Client: My target is a bacterial molybdenum cofactor carrier: MPTIERIRSGGQTGADRGALDAARDAGIPITGWCPRGGWAEDAPDPPGVRAAYPELTETDTDDPADRTIRNVRDADATLIVVPAEAWHSPGTDLTRQAALRLGRPVLTLADDDLAPVTAWLETVGCRELNVAGPRESQAPGIHARTREVVRRLLRE

My starting minibinder is: GEFDFIDPDPNFYNAFFKIKVKKKYLSKVFRLFLKAGILTVKVKAQEDGSYIIYALAFWPNKNYLEINKDYFDELKKIGEFKQLN

Predicted structure:
């Protein structure tokens, strides 16, 4: 089992935040690019998400694509957590597209079976994992689910 | 479909794949995909304990099918490997 040394995300509600919270619970460093002003749907005013997650760095643009691309680029691999197999959204599609265009490892998890994720992370030799997925408003409960997924990955 | 999130790139050969494998071969599939420049998109657990892995490549041209033939031969030995397009 490779040792994940750092968790990265964009700081948004839902999957992003669940991953950061799981890393903190485990004492694992966090990092990531967030939009200018730290914007997230639950933290619309500067310093936004950086008030609670000062480890995140703002991009110099409002464009969420920029921070998404940078987070994919700067990690060893990207895990996308979604509530179901057929689920997708513009945001998760962008993350997959960025990873594929940059030639970076990417995997979408739609169930509770972590065996493929563990095998994949080990094969990549992943030390810094970018975690992405829907906002909490798009997929209620995804924060808690992603927090549990990442908790399991960090303890295994 | 499984690849609806991506617009094809006309400057590249866009290849889409799937493979059905037993759990013990998951790591070998991922290694062979990495060597061939094939990126995993999704893994679906099956009721029989196997996994279907969906993957794609953006190669410079279709000659990469021949360049990567040995990796494809290895994939076919361990699972039901198929190009979808």
């Amino acid at each position: 089992m490779p040792t994940i040394e750092r968790i990265r995300s964009g700081g948004q509600t839902g999957a992003d935040r669940g991953a950061l919270d799981a890393a903190r619970d485990a004492g694992i460093p966090i990092t990531g690019w967030c939009p200018r002003g730290g914007w997230a749907e639950d933290a619309p005013d500067p310093p936004g998400v950086r008030a609670a997650y000062p480890e995140l760095t703002e991009t110099d643009t409002d464009d969420p694509a920029d921070r998404t691309i940078r987070n994919v680029r700067d990690a060893d691999a990207t895990l996308i957590v979604v509530p179901a197999e057929a689920w997708h959204s513009p945001g998760t599609d962008l993350t997959r597209q960025a990873a594929l265009r940059l030639g970076r490892p990417v995997l979408t998890l739609a169930d509770d079976d972590l065996a493929p994720v563990t095998a994949w992370l080990e094969t990549v030799g992943c030390r810094e994992l970018n975690v992405a997925g829907p906002r909490e408003s798009q997929a209620p409960g995804i924060h808690a689910r992603t927090r549990e997924v990442v908790r399991r990955l960090l303890r295994e | 479909g499984e690849f609806d999130f991506i617009d094809p790139d006309p400057n590249f050969y866009n290849a889409f794949f799937k493979i059905k494998v037993k759990k013990k071969y998951l790591s070998k599939v991922f290694r062979l995909f990495l060597k061939a420049g094939i990126l995993t998109v999704k893994v679906k657990a099956q009721e029989d304990g196997s996994y279907i892995i969906y993957a794609l490549a953006f190669w410079p041209n279709k000659n990469y099918l021949e360049i990567n033939k040995d990796y494809f031969d290895e994939l076919k030995k361990i699972g039901e490997f198929k190009q979808l397009n």

Consultant: All structures and binding effects here are computed estimates, untested by experiment.

Client: Is L34->K with K44->A an upgrade for the binder?

Consultant: No, a predicted downgrade. Position 34, in the first helix, only grazes target T123 and V124 either way. On the second strand, alanine largely gives up lysine's contact with target E85, so losing a positive charge beside that acid may be the cost.

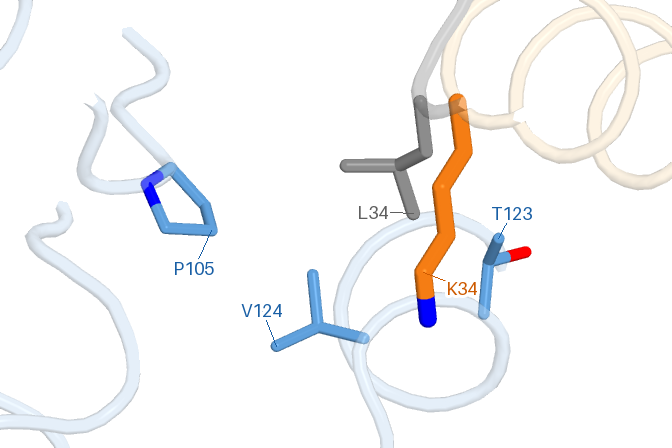
L34->K near target P105, T123 and V124, with the old side chain gray, the new orange and target residues blue. Only one of the repeated predictions is pictured each time, with dashes for its possible hydrogen bonds; the discussion ignores those that don't recur across predictions.

Client: What happens with P8->K, R31->D and L34->Y?

Consultant: Predicted binding decreases sharply. Loop position 8 still skims target R101, but D31 loses arginine's packing against target T123, and Y34 finds no stable contact. The helix may fit less well, though no replacement is isolated.

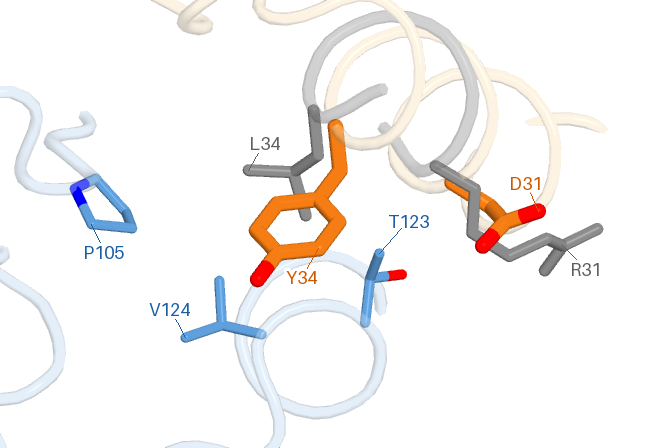
R31->D and L34->Y near target P105, T123 and V124.

Client: Tell me plainly whether P8->Y, F30->K and V41->T help or harm.

Consultant: They harm predicted binding badly, leaving no reliable pose. Binder F30 lay against target A119, W120 and T123, while V41 paired backbones with target T108. Putting a charge into that largely nonpolar helix patch is a plausible cause.

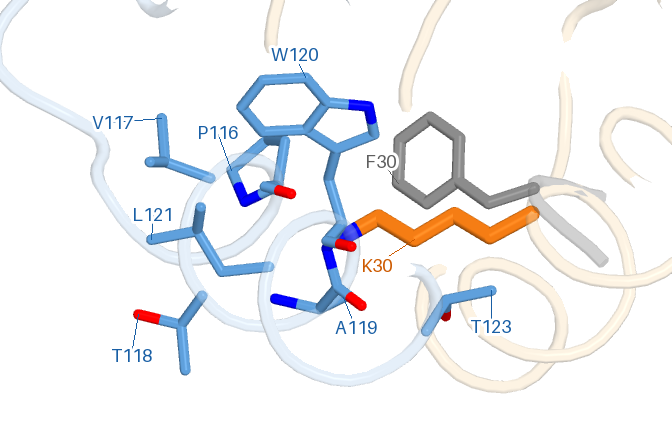
F30->K laid onto the earlier pose, near target A119, W120 and T123.

Client: Do I6->V, R31->Q and F58->Y hurt?

Consultant: No, modeled binding is essentially unchanged. The shorter V6 keeps target L100 but loses Q97, which now hydrogen-bonds to binder Y58. Q31 still rests on target T123, suggesting that contact needs no positive charge.

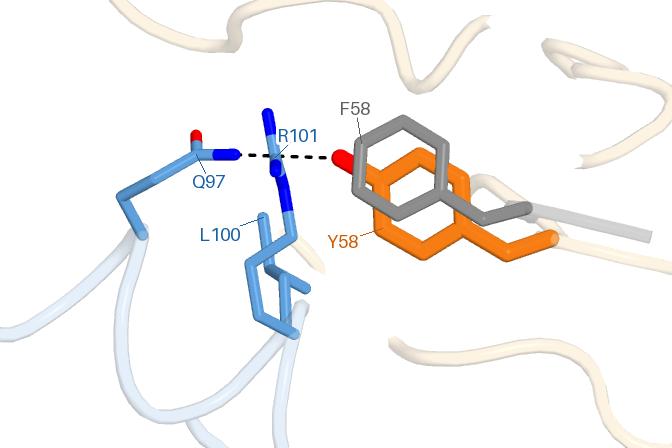
F58->Y beside target Q97, L100 and R101.

Client: What's the outcome of F5->L, F30->L and K44->M?

Consultant: A large predicted reduction, with no trustworthy placement. The binder gives up rings that met target L100 and W120, plus the charge near target E85. Any of these losses could contribute.

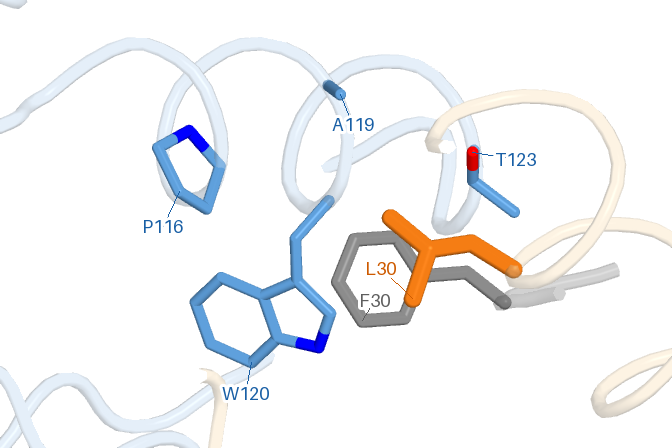
F30->L beside target P116, A119, W120 and T123.

Client: Is L26->E with L34->Q an upgrade?

Consultant: No, a steep predicted downgrade, and the pose becomes uncertain. Both helix leucines turn polar. L26 sat against target P116 while L34 was peripheral, so I suspect the acid suits that nonpolar ring poorly.

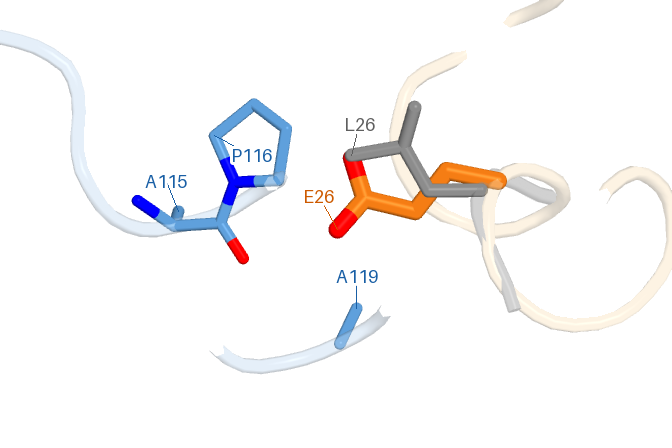
L26->E near target A115, P116 and A119.

Client: Suppose a round introduces F5->W and T40->V. What happens?

Consultant: Computed binding stays put. In the loop, W5 keeps target D93 and R96 while trading L100 for Q97. V40 loosens from target L107, but binder K42 gains a salt bridge to target E85, perhaps compensating.

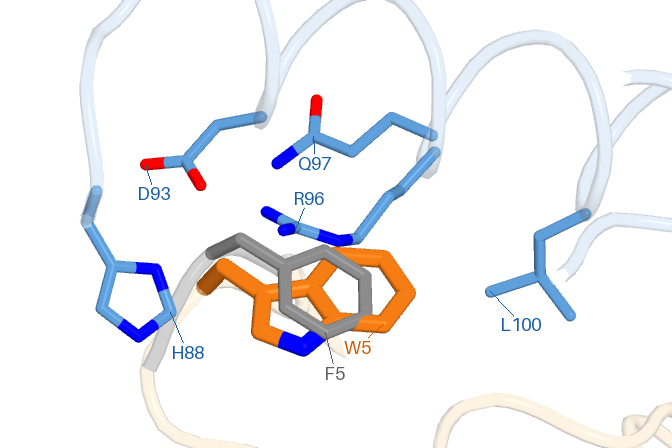
F5->W among target D93, R96, Q97 and L100.

Client: Plainly, do F5->L and V43->F help or harm?

Consultant: Neither, really, in the predictions. L5 leaves the target helix for H88. On the strand, the larger F43 retains target L107 and P116 and adds L109 and V117, so there appears to be room for a ring.

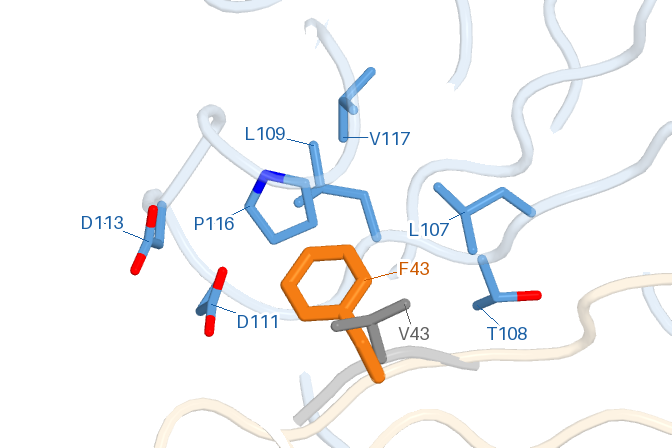
V43->F among target L107, L109, P116 and V117.

Client: Does F5->L with K44->L hurt?

Consultant: Yes, it greatly hurts predicted binding. L5 again moves to target H88, and L44 touches target E85 without complementing its charge. Comparison with the previous round points toward the lost lysine, although F43 may have masked a cost of L5 there.

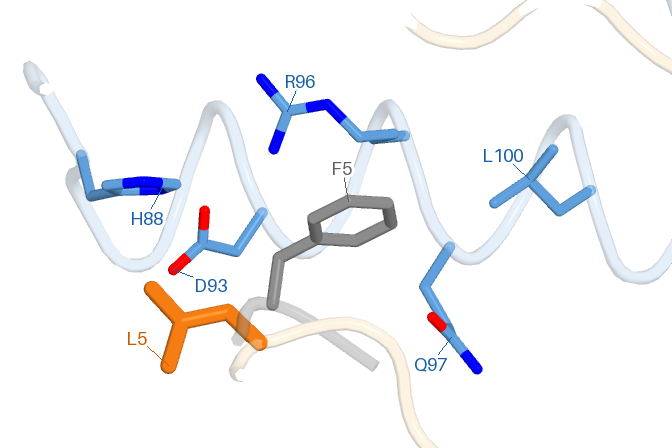
F5->L near target H88, D93, R96 and L100.

Client: What comes of F5->E and Y51->F?

Consultant: A reduction in modeled binding. E5 forms a salt bridge with target R96 but leaves L100. On the third strand, F51 still lies against target D113 and P116, yet lacks the hydroxyl that hydrogen-bonded to D113, a possible reason for the decline.

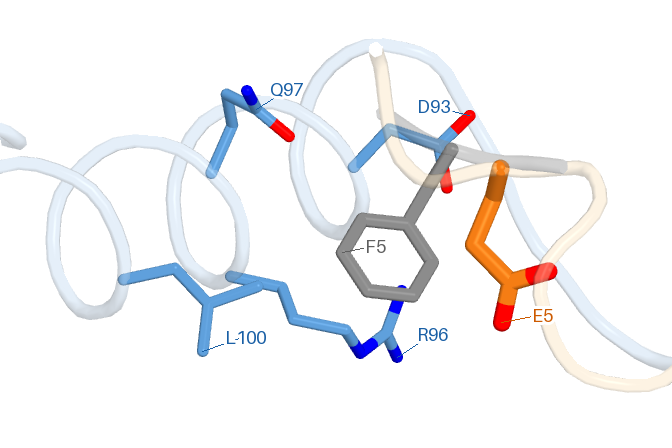
F5->E near target D93, R96 and L100.

Client: Are F5->D, L56->F and P60->E an upgrade?

Consultant: Yes, a predicted upgrade, and all three carry forward. D5 makes a salt bridge to target R96, despite the like-charged D93 nearby. F56 keeps leucine's contact with target L100, and E60 has no steady partner. Target R101 switches its salt bridge from binder D9 to D7. No single replacement can take the credit.

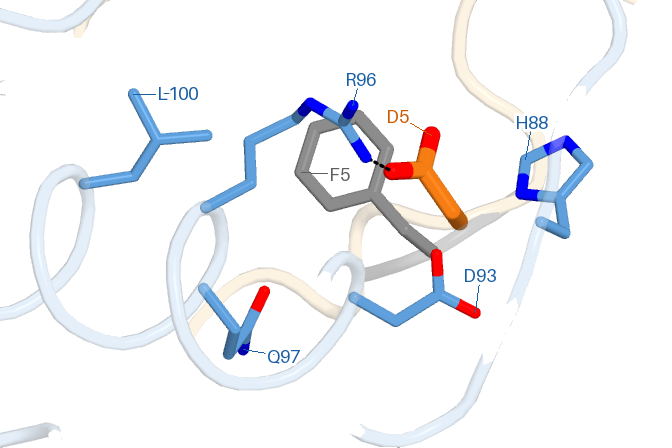
F5->D near target H88, D93 and R96.

Client: If V21->P and K62->E go onto that design, what happens?

Consultant: Predicted binding increases, making this the best design so far. Neither loop position holds the target before or after, so direct contacts don't explain it. The binder repositions: F12 settles against target Q97 and L100, D7 meets target H88, and D5 stops packing there and on target R96.

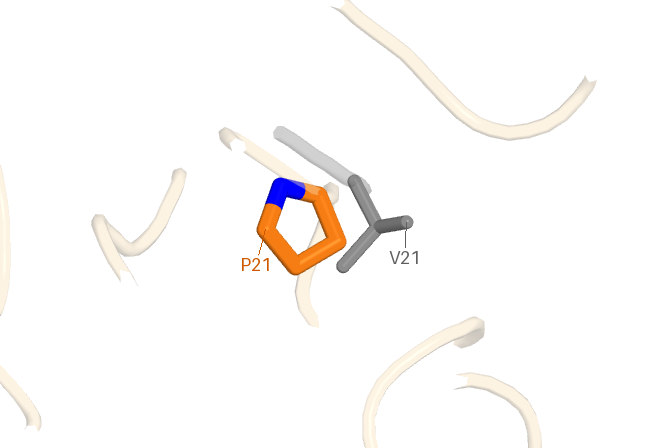
V21->P, with no target residue close enough to show.

Client: Tell me whether adding K23->R, F30->L and F58->D helps or harms.

Consultant: It harms computed binding severely, and the pose moves. Position 23 still only brushes target A115. L30 keeps target A119 and W120 but loses P116 and T123, while D58 largely surrenders the ring's contact with target L100. Reduced nonpolar coverage probably matters, as may binder K44's lost salt bridge to target E85.

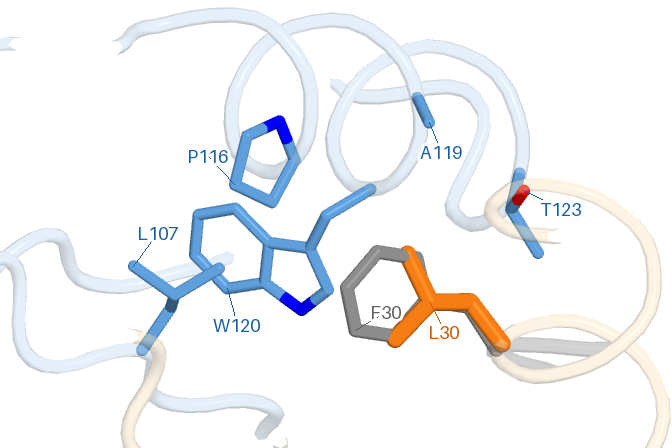
F30->L near target P116, A119, W120 and T123.

Client: Does P8->K with A57->G hurt?

Consultant: No, expected binding is about the same. Neither position engages the target before or after. As the pose shifts, binder I6 takes over target Q97 and L100 from binder F12, suggesting the loop has alternative ways to cover that patch.

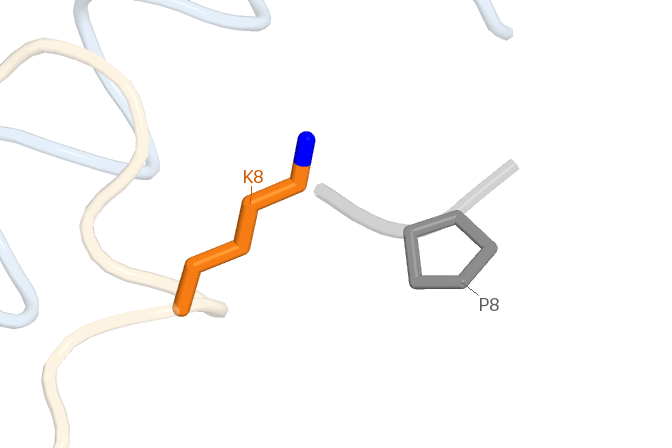
P8->K with the old binder laid onto the new pose and no target residue nearby.

Client: What's the outcome of D5->T, L39->M and V41->L?

Consultant: A large predicted reduction. D5 was by now marginal, and T5 has no lasting contact. Binder L39 and V41 both paired backbones with target V106. Their replacements lose those bonds and lean on target L100, though the bond to T108 survives. Longer side chains may disturb the strand pairing.

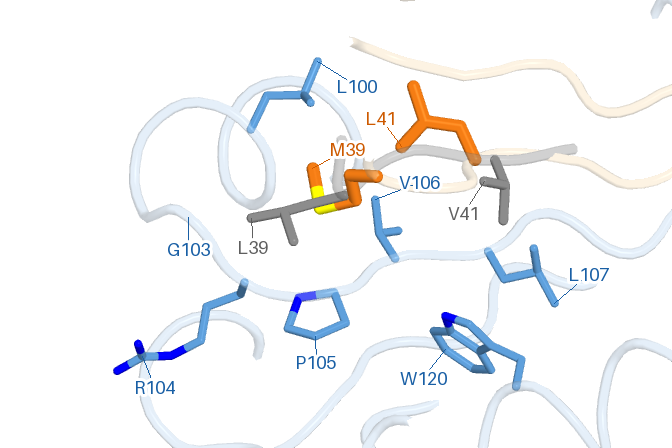
L39->M and V41->L near target L100, V106 and L107.

Client: Are Y13->F, L26->R and L39->V an upgrade?

Consultant: No, a major predicted downgrade, with an altered pose. F13 leaves target L100, R26 abandons target A115 and P116, and V39 loses the backbone bond to target V106. As with glutamate, a charge at position 26 seems ill suited to its nonpolar neighbors.

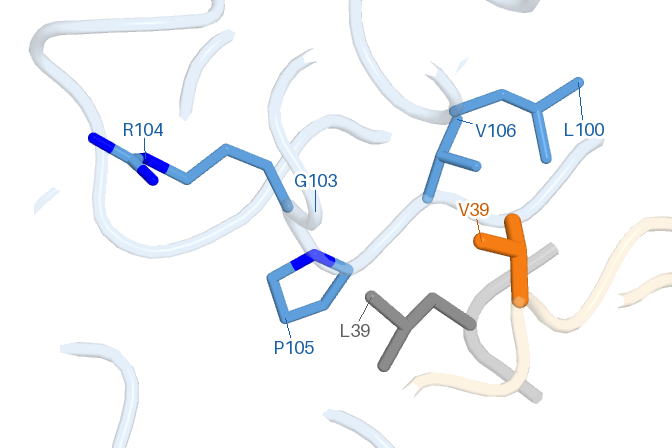
L39->V near target L100, P105 and V106.

Client: What happens to binding with F12->Y and F30->M?

Consultant: It is predicted to stay put, so neither is kept. Y12 lets go of target Q97, L100 and R101, while binder F56 picks up L100. M30 preserves phenylalanine's contacts with target P116, A119, W120 and T123, perhaps because methionine reaches farther than leucine.

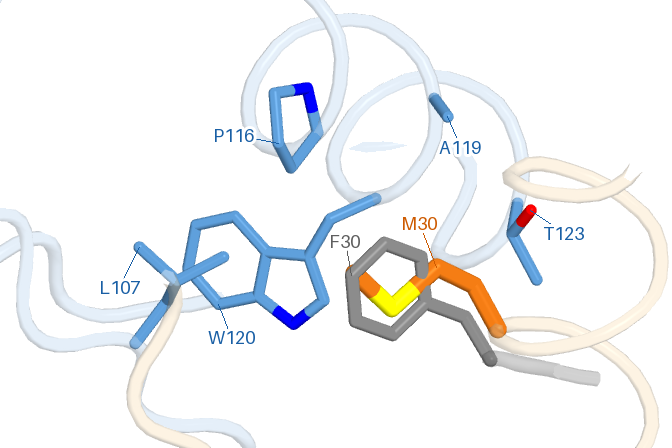
F30->M beside target P116, A119, W120 and T123.

Client: Which design comes out best?

Consultant: The one carrying F5->D, V21->P, L56->F, P60->E and K62->E, with a confidently modeled interface and far better predicted binding than the start: GEFDDIDPDPNFYNAFFKIKPKKKYLSKVFRLFLKAGILTVKVKAQEDGSYIIYAFAFWENENYLEINKDYFDELKKIGEFKQLN

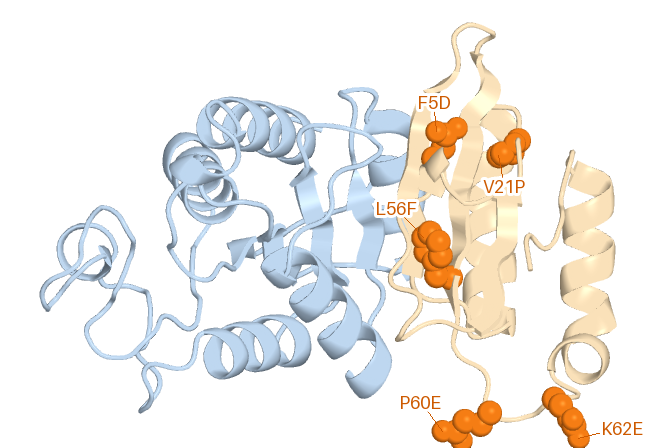
The final complex, target pale blue and binder pale orange, with side chains that differ from the start as orange spheres.

Client: So what does this target want from a binder?

Consultant: The predictions favor a strand paired with the backbone of target V106 and T108, using binder L39, V41 and a nonpolar residue at 43. Alongside it, they favor leucine at binder 26 against target P116, and phenylalanine or methionine at 30 over target W120. Binder K44 supplies a positive charge for target E85, Y51 a hydroxyl for target D113, and the aromatic F12, Y13 and F58 cover target L100, with some freedom in the loop.

Since replacements came in groups, the cautions are inferences: avoid charges at binder 26 and 30, leucine at 30, aspartate at 58, reshaping 39 and 41, and removing the charge at 44 or the hydroxyl at 51.